The binder covers a mostly helical face of its target, a greasy strip with charged residues around its rim. The target is the YlxQ family RNA-binding protein from Staphylococcus.

Target sequence: MKQPLLNFLGLAMRAGKVKSGESVILTEIKKQRLYLVLIASDASENTIKTLTNKCKSYHIPYRLISNRYELGEAVGKEARVNIGITDQGFAKKLISMIDE

The binder is a small protein of 82 residues that meets this face with its second and third helices.

Starting binder sequence: MEEEEEERELLSEIRRVLRRFNPGNPRSEVYGELQEAFFRLFDRFQRALQRASPEERRELYRLLERAEEAFIRAIRREEARR

In silico complex, binder last:
Amino acid sequence: MKQPLLNFLGLAMRAGKVKSGESVILTEIKKQRLYLVLIASDASENTIKTLTNKCKSYHIPYRLISNRYELGEAVGKEARVNIGITDQGFAKKLISMIDE
Amino acid sequence: MEEEEEERELLSEIRRVLRRFNPGNPRSEVYGELQEAFFRLFDRFQRALQRASPEERRELYRLLERAEEAFIRAIRREEARR
């Protein structure tokens, strides 16, 4: 993961625009409160399948990126396999940085 | 010399962002403009960081941190108005 992307995720966290935790993310997907879901590429097959299927069903963009340790570092934790973005502007910027 | 120009530009962008934090009656379009302006500033900071020495990186991070705090304060102020 490029350093600018890691830094921007940290900003999103400090701005209160991030949620994590599988049950929390699934709930927020159903309530249409997420504009992007980031999934660690090293997450288990079951986790990836569960999250991507739910995102598809509710028309929420998702990206498989990085690994759990880099994602965790970005948000001030040891490891994270899922990150939900609760702000449309932050989500659009993240997608543009990822898809570069 | 090129680094000094970039730092001056970054400080100018920070001043512009901070000016947005003192509006009489901000609207939703002001929030979008602030967000876009800050994201452009963020991009400039990242480019400057890639070229910077370790000492320059520390100073650039301090400037970015101040700008981020001001930006986050403005966002929270907008959210509190709802």

On the target, Pro4, Asn7, Phe8, Leu11, Arg14 and Ala15 line one side of the patch, and Gly89, Phe90, Lys93 and Met97 line the other. Lys17 and Asp87 sit in nearby loops. In the starting binder, helix 2 set Phe38, Phe39 and Phe42 against the greasy strip, while Asp43 formed a salt bridge with the target's Lys93. Tyr31 and Gln35 hydrogen-bonded to Asp87. From helix 3, Phe71 and Ile75 packed against Phe90, Glu68 paired with Arg14, and Glu79 paired with Lys17.

Each round below tested one or more mutations on the template, meaning the best design so far. No experiment has checked any of this: the structures and the outcomes alike are computed.

## Round 1: F45V, Q46M and E68F

Once the F45V, Q46M, E68F variant was considered, binding was predicted to increase relative to the template, so it became the new template. Position 45, in helix 2, had no steady target contact before or after. Gln46 had packed against Pro4 and hydrogen-bonded to Asn7; Met46 kept only the packing. In helix 3, Glu68 gave up its salt bridge with Arg14, but Phe68 packed on both Leu11 and Arg14, and the binder's Glu65 took over the pairing with Arg14. Extra nonpolar contact without losing that charge pairing may explain the gain, though the three mutations were not separated.

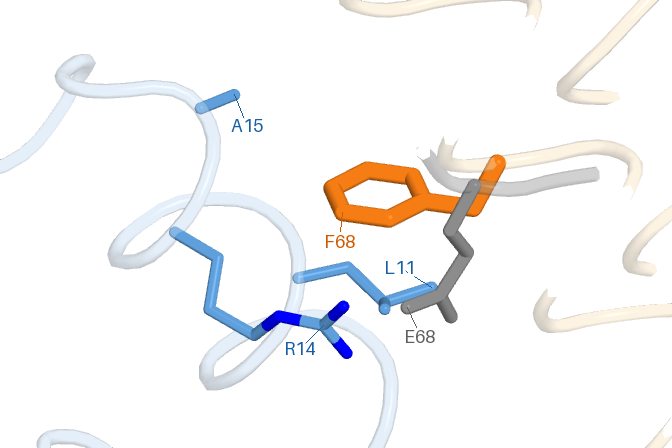
E68F in the binder, with the old side chain in gray, the new one in orange, and the target's Leu11, Arg14 and Ala15 in blue. Each close-up shows one of several predicted models, with close polar atoms joined by dashes; the text follows the consensus of the predictions, so the two can differ.

## Round 2: Y61M, E69R and R77E

When Y61M, E69R and R77E were introduced into the template, predicted binding held steady, and the template stayed as it was. All three positions are in helix 3. Tyr61 had only grazed the target's Asn7, and Met61 did the same. Residue 77 had no steady contact in either form. Arg69 placed a positive charge near the target's Arg14, which would normally be unfavorable, yet no clear cost appeared. Perhaps the contact was too marginal to matter.

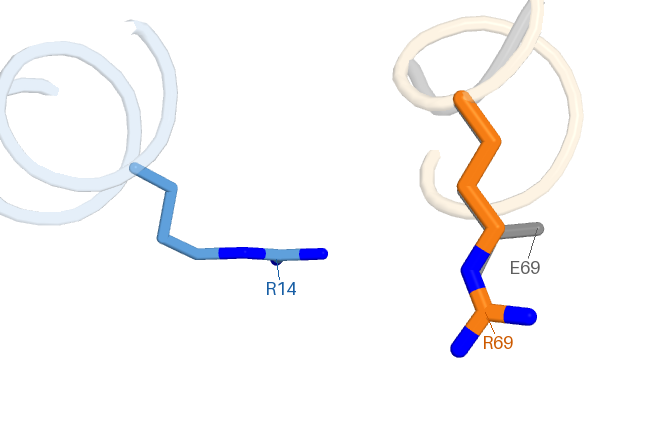
E69R in the binder, near the target's Arg14.

## Round 3: Y31M, F38I and F39Y

With Y31M, F38I and F39Y in the sequence, affinity was predicted to be far lower, and the template was kept. All three residues lie in helix 2. Tyr31 had hydrogen-bonded to Lys17 and Asp87, Phe38 had packed on Leu11, and Phe39 had nestled among Phe8, Gly89, Phe90 and Lys93. The model of the variant gave no dependable bound arrangement, so its new contacts cannot be read. One possible reason is that the changes weakened the aromatic packing on the greasy strip, but this round could not say which mutation mattered.

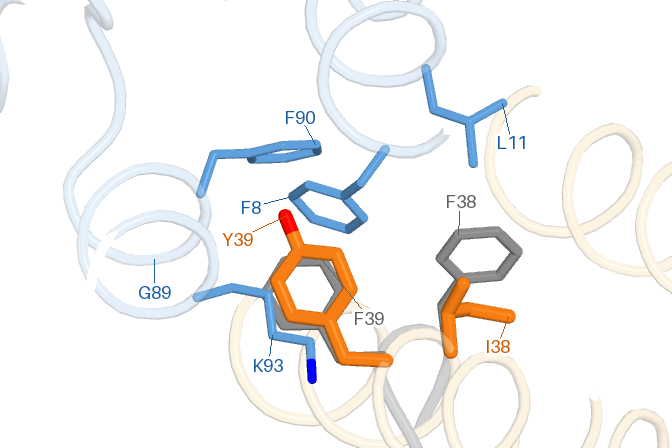
F39Y and F38I laid onto the earlier design's pose, with the target's Phe8, Leu11, Gly89, Phe90 and Lys93.

## Round 4: F39Y and R76Q

Introduced into this binder, F39Y and R76Q were predicted to impair binding severely, and the template did not change. Phe39 again started out packed among Phe8, Gly89, Phe90 and Lys93. Arg76, in helix 3, had hydrogen-bonded to the backbone of the target's Arg14. Once more the bound arrangement could not be trusted. F39Y was common to this round and the last, which makes it a suspect: tyrosine adds a polar hydroxyl where phenylalanine had been wholly nonpolar. Its partners differed each time, so the case is suggestive, not closed.

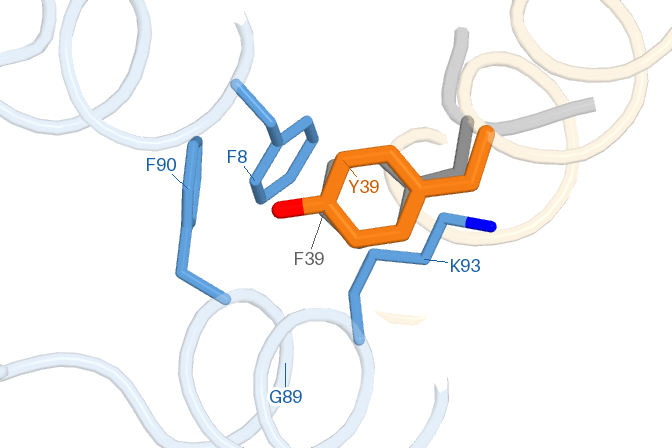
F39Y laid onto the earlier design's pose, with the target's Phe8, Gly89, Phe90 and Lys93.

## Round 5: R47E and L49A

Once the R47E, L49A variant was considered, binding was expected to stay level with the template, which was retained. Both residues belong to helix 2, and neither had a steady contact with the target before or after the change. Reversing a charge at 47 and trimming a side chain at 49 therefore left the modelled interface with little to lose.

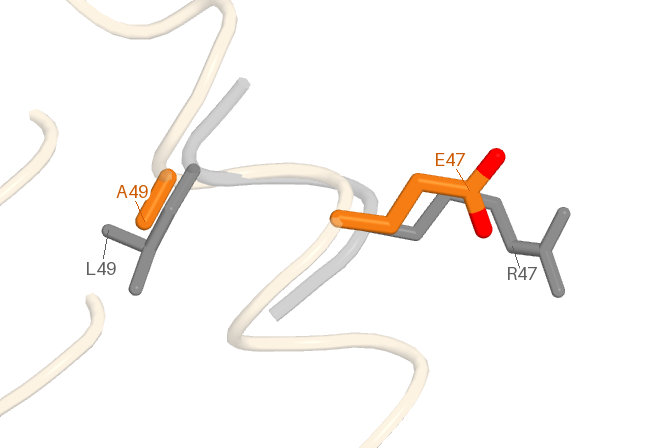
R47E and L49A in the binder, with no target residue close enough to be drawn.

## Round 6: F42Y and E65K

When F42Y and E65K were introduced into the template, predicted binding declined, and the template stood. Phe42, in helix 2, had packed on Pro4, Asn7, Phe8, Leu11 and Met97. Tyr42 gained hydrogen bonds to Asn7 and to the backbone of Pro4, but its packing shrank to Phe8 and Leu11. In helix 3, Lys65 could not replace Glu65's salt bridge with Arg14, since both side chains are positive. Arg76 also lost its hydrogen bond to the backbone of Arg14. Either mutation, or both, could lie behind the decline.

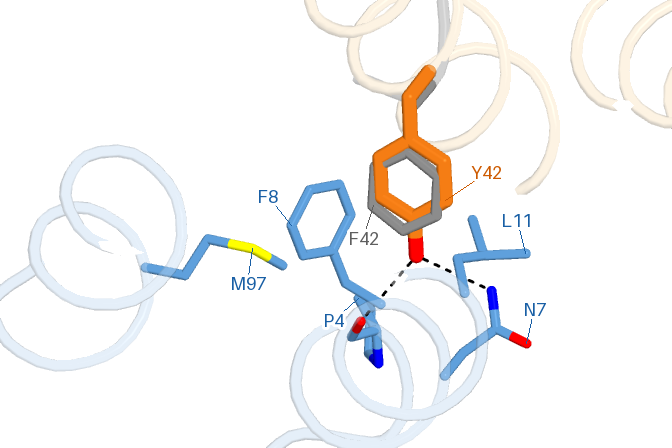
F42Y in the binder, with the target's Pro4, Asn7, Phe8, Leu11 and Met97.

## Round 7: E33Q and Q50A

With E33Q and Q50A in the sequence, affinity was predicted to be essentially unchanged, and the template remained in place. Both positions are in helix 2, and both lacked steady target contacts in the old and new forms. Removing a charge at 33 and a polar side chain at 50 probably mattered little because neither residue took part in the interface.

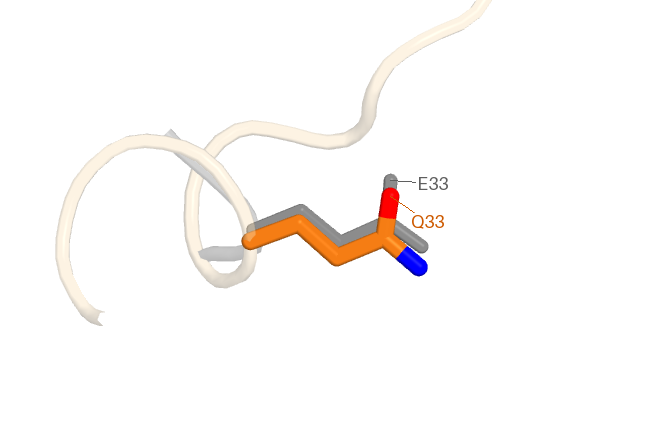
E33Q and Q50A in the binder, with no target residue close enough to be drawn.

## Round 8: M46Q and F68A

Introduced into this binder, M46Q and F68A had next to no predicted effect on binding, so the template carried on. Gln46 still packed on the target's Pro4, as Met46 had. Ala68 only brushed Leu11, whereas Phe68 had packed on Leu11 and Arg14. Elsewhere, Ile72 gained packing on Arg14, while Gln35 lost Phe90 and Phe42 lost Asn7. The new contact from Ile72 may have offset part of the loss, and the result suggests that a large side chain at 68 is not essential.

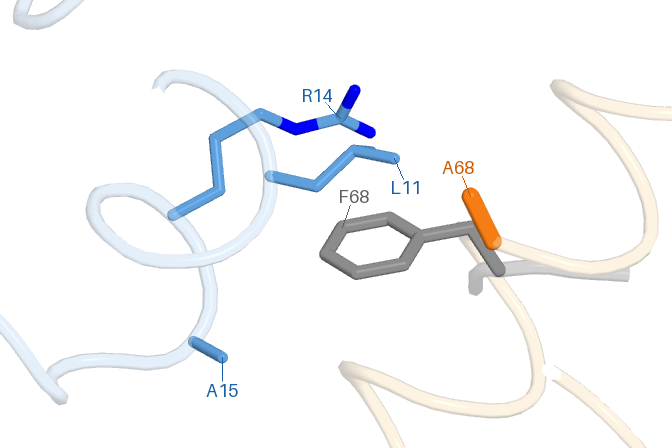
F68A in the binder, with the target's Leu11, Arg14 and Ala15.

## Round 9: F68Y and E79Q

Once the F68Y, E79Q variant was considered, binding was expected to decrease greatly relative to the template, which was kept. Tyr68 seemed well served: it packed on Leu11 and Ala15 and hydrogen-bonded to the backbone of both. Glu79, also in helix 3, had formed a salt bridge with Lys17, but Gln79 made only glancing contact. Arg76 lost its hydrogen bond to the backbone of Arg14 as well. Neutral glutamine cannot form a salt bridge with lysine, which may have contributed, though the two mutations were not tested apart.

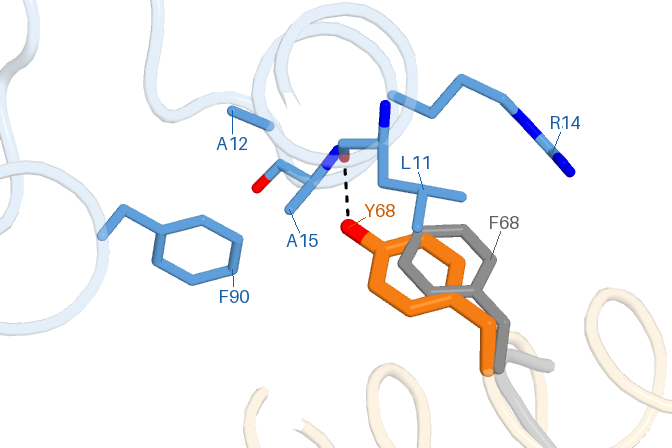
F68Y in the binder, with the target's Leu11, Ala12, Arg14, Ala15 and Phe90.

## Round 10: F39V and D43E

When F39V and D43E were introduced into the template, predicted binding declined sharply, and the template was left alone. Phe39 had packed on Phe8, Gly89, Phe90 and Lys93, and Asp43, one turn along helix 2, had formed a salt bridge with Lys93. No reliable bound arrangement emerged for the variant. Valine is much smaller than phenylalanine and has no ring, so it would probably fill the same space poorly. Glutamate keeps the negative charge of aspartate but is longer, and its share of the loss is unknown.

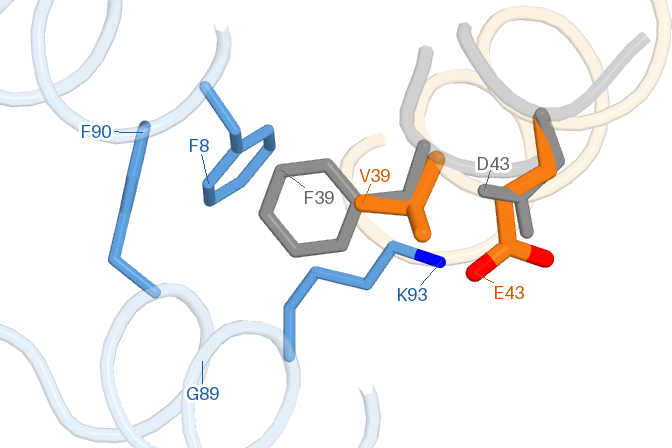
F39V and D43E laid onto the earlier design's pose, with the target's Phe8, Gly89, Phe90 and Lys93.

## Round 11: Y61T, E65P and F68Q

With Y61T, E65P and F68Q in the sequence, affinity was predicted to be about the same, and the template held its place. Thr61 swapped a glancing touch on Asn7 for one on Met1. Pro65 lost the salt bridge with Arg14, but Gln68 hydrogen-bonded to Arg14 and Asn7 while still packing on Leu11. Phe71 and Ile72 also gained packing on Leu11, while Phe42 lost it. The new polar contacts from Gln68 may have compensated for the missing salt bridge.

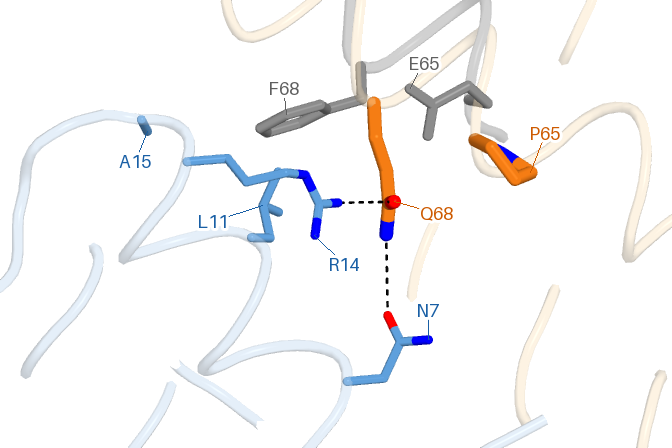
F68Q and E65P in the binder, with the target's Asn7, Leu11, Arg14 and Ala15.

## Round 12: F42V and E65D

Introduced into this binder, F42V and E65D were predicted to impair binding badly, and the template was unchanged. Phe42 had reached Pro4, Asn7, Phe8, Leu11 and Met97; Val42 packed on Phe8 alone. Asp65 preserved the salt bridge with Arg14, while Tyr61 and Glu69 picked up new contacts with Asn7 and Arg14. With the charge pairing intact, the smaller side chain at 42 is the likelier cause, although the pair was tested together.

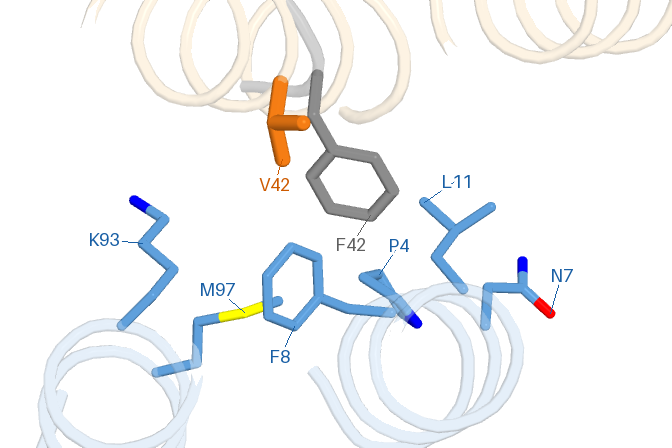
F42V in the binder, with the target's Pro4, Asn7, Phe8, Leu11, Lys93 and Met97.

## Round 13: Y61K, F68L and R76L

Once the Y61K, F68L, R76L variant was considered, binding was expected to decrease relative to the template, which stayed in use. Leu68 still packed on Leu11 and Arg14, and Ile72 gained packing on Arg14. Lys61 lost the faint touch on Asn7, and Leu76, being nonpolar, could not maintain the hydrogen bond to the backbone of Arg14. That lost polar contact may have played a part, but the three mutations cannot be untangled.

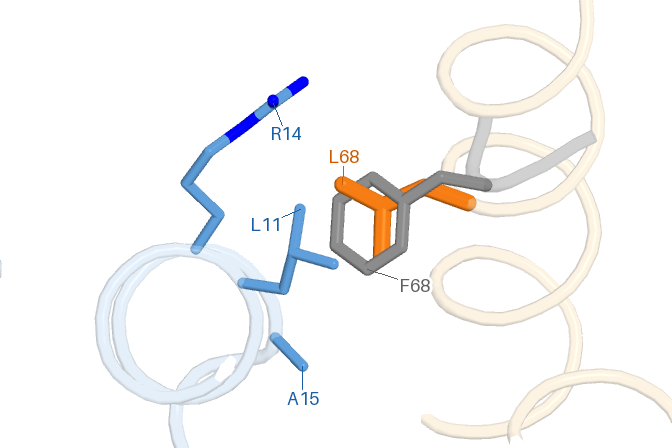
F68L in the binder, with the target's Leu11, Arg14 and Ala15.

## Round 14: I14F, V30A and A70D

When I14F, V30A and A70D were introduced into the template, predicted binding improved, and this variant became the new template. Position 14 lies in helix 1, 30 in a loop and 70 in helix 3. None had a steady contact with the target before or after, and Gln35 even lost its packing on Phe90. The contacts do not explain the gain.

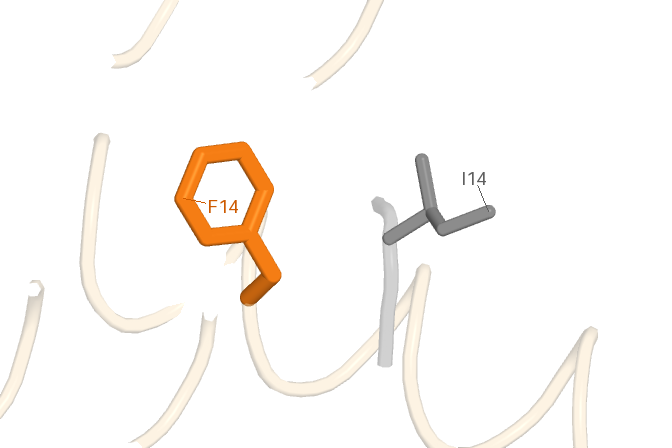
I14F, with the old binder laid onto the new pose and no target residue close enough to be drawn.

## Round 15: Q35Y, F68L and E79M

With Q35Y, F68L and E79M in the sequence, affinity was predicted to be lower, and the template from round 14 was retained. Tyr35 kept the hydrogen bond to Asp87 and added packing on Asp87, Gly89 and Phe90. Against that, Leu68 lost contact with Ala15, Tyr31 lost its hydrogen bond to Asp87, and Met79 barely met Lys17, where Glu79 had formed a salt bridge. The loss of that charge pairing may have outweighed the added aromatic contact, but the round does not isolate it.

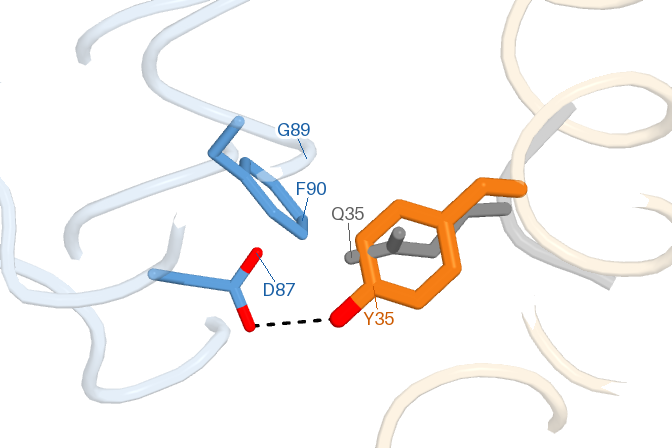
Q35Y in the binder, with the target's Asp87, Gly89 and Phe90.

## Round 16: I72L and I75M

Introduced into this binder, I72L and I75M were predicted to improve binding, and the variant replaced the template. Both residues are in helix 3. Leu72 packed on the target's Ala15 just as Ile72 had. Ile75 had scarcely met Lys17, whereas Met75 packed on both Ala15 and Lys17. Tyr31 lost its hydrogen bond to Asp87. The longer, flexible methionine may have helped by reaching more of the surface, though the two mutations came together.

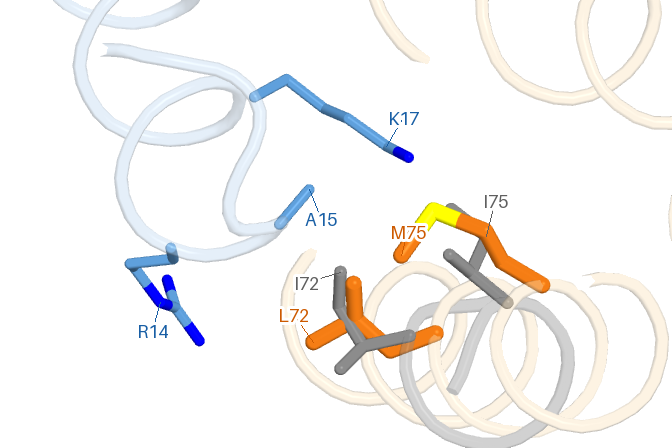
I75M and I72L in the binder, with the target's Arg14, Ala15 and Lys17.

## What this target wants from a binder

The round 16 variant finished as the best design, with predicted binding far better than that of the starting binder.

Final binder sequence: MEEEEEERELLSEFRRVLRRFNPGNPRSEAYGELQEAFFRLFDRVMRALQRASPEERRELYRLLERAFEDFLRAMRREEARR

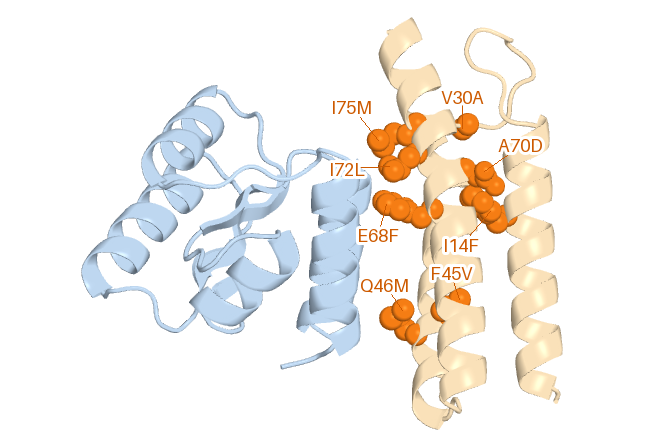
The whole final complex, with the target in pale blue, the binder in pale orange, and the side chains that differ from the start as orange spheres.

The predictions favor a firm aromatic core on helix 2. Phe39 is the clearest case: every variant that replaced it, with tyrosine or valine, was predicted to fare far worse, though always alongside another mutation. Position 42 also appears to want phenylalanine, packed among Asn7, Phe8, Leu11 and Met97. Tyrosine there came with a decline and valine with a larger one. Phe38 and Phe71 complete the nonpolar contact in the final model, but they were tested little or not at all.

Around this core, the predictions favor negative charges facing the target's lysines: Asp43 toward Lys93 and Glu79 toward Lys17. Both variants that neutralized Glu79 were predicted to be weaker, again in mixed company. Glu65 pairs with Arg14, but that link looks less critical, since one variant without it held level.

Position 68 is more forgiving. Phenylalanine arrived with an improvement, yet alanine and glutamine appeared in variants that held level. Methionine at 75 is a promising way to cover Ala15 and Lys17. Above all, the predictions advise against shrinking or adding polarity to the aromatic residues at 39 and 42, even when new hydrogen bonds seem to offer a fair exchange.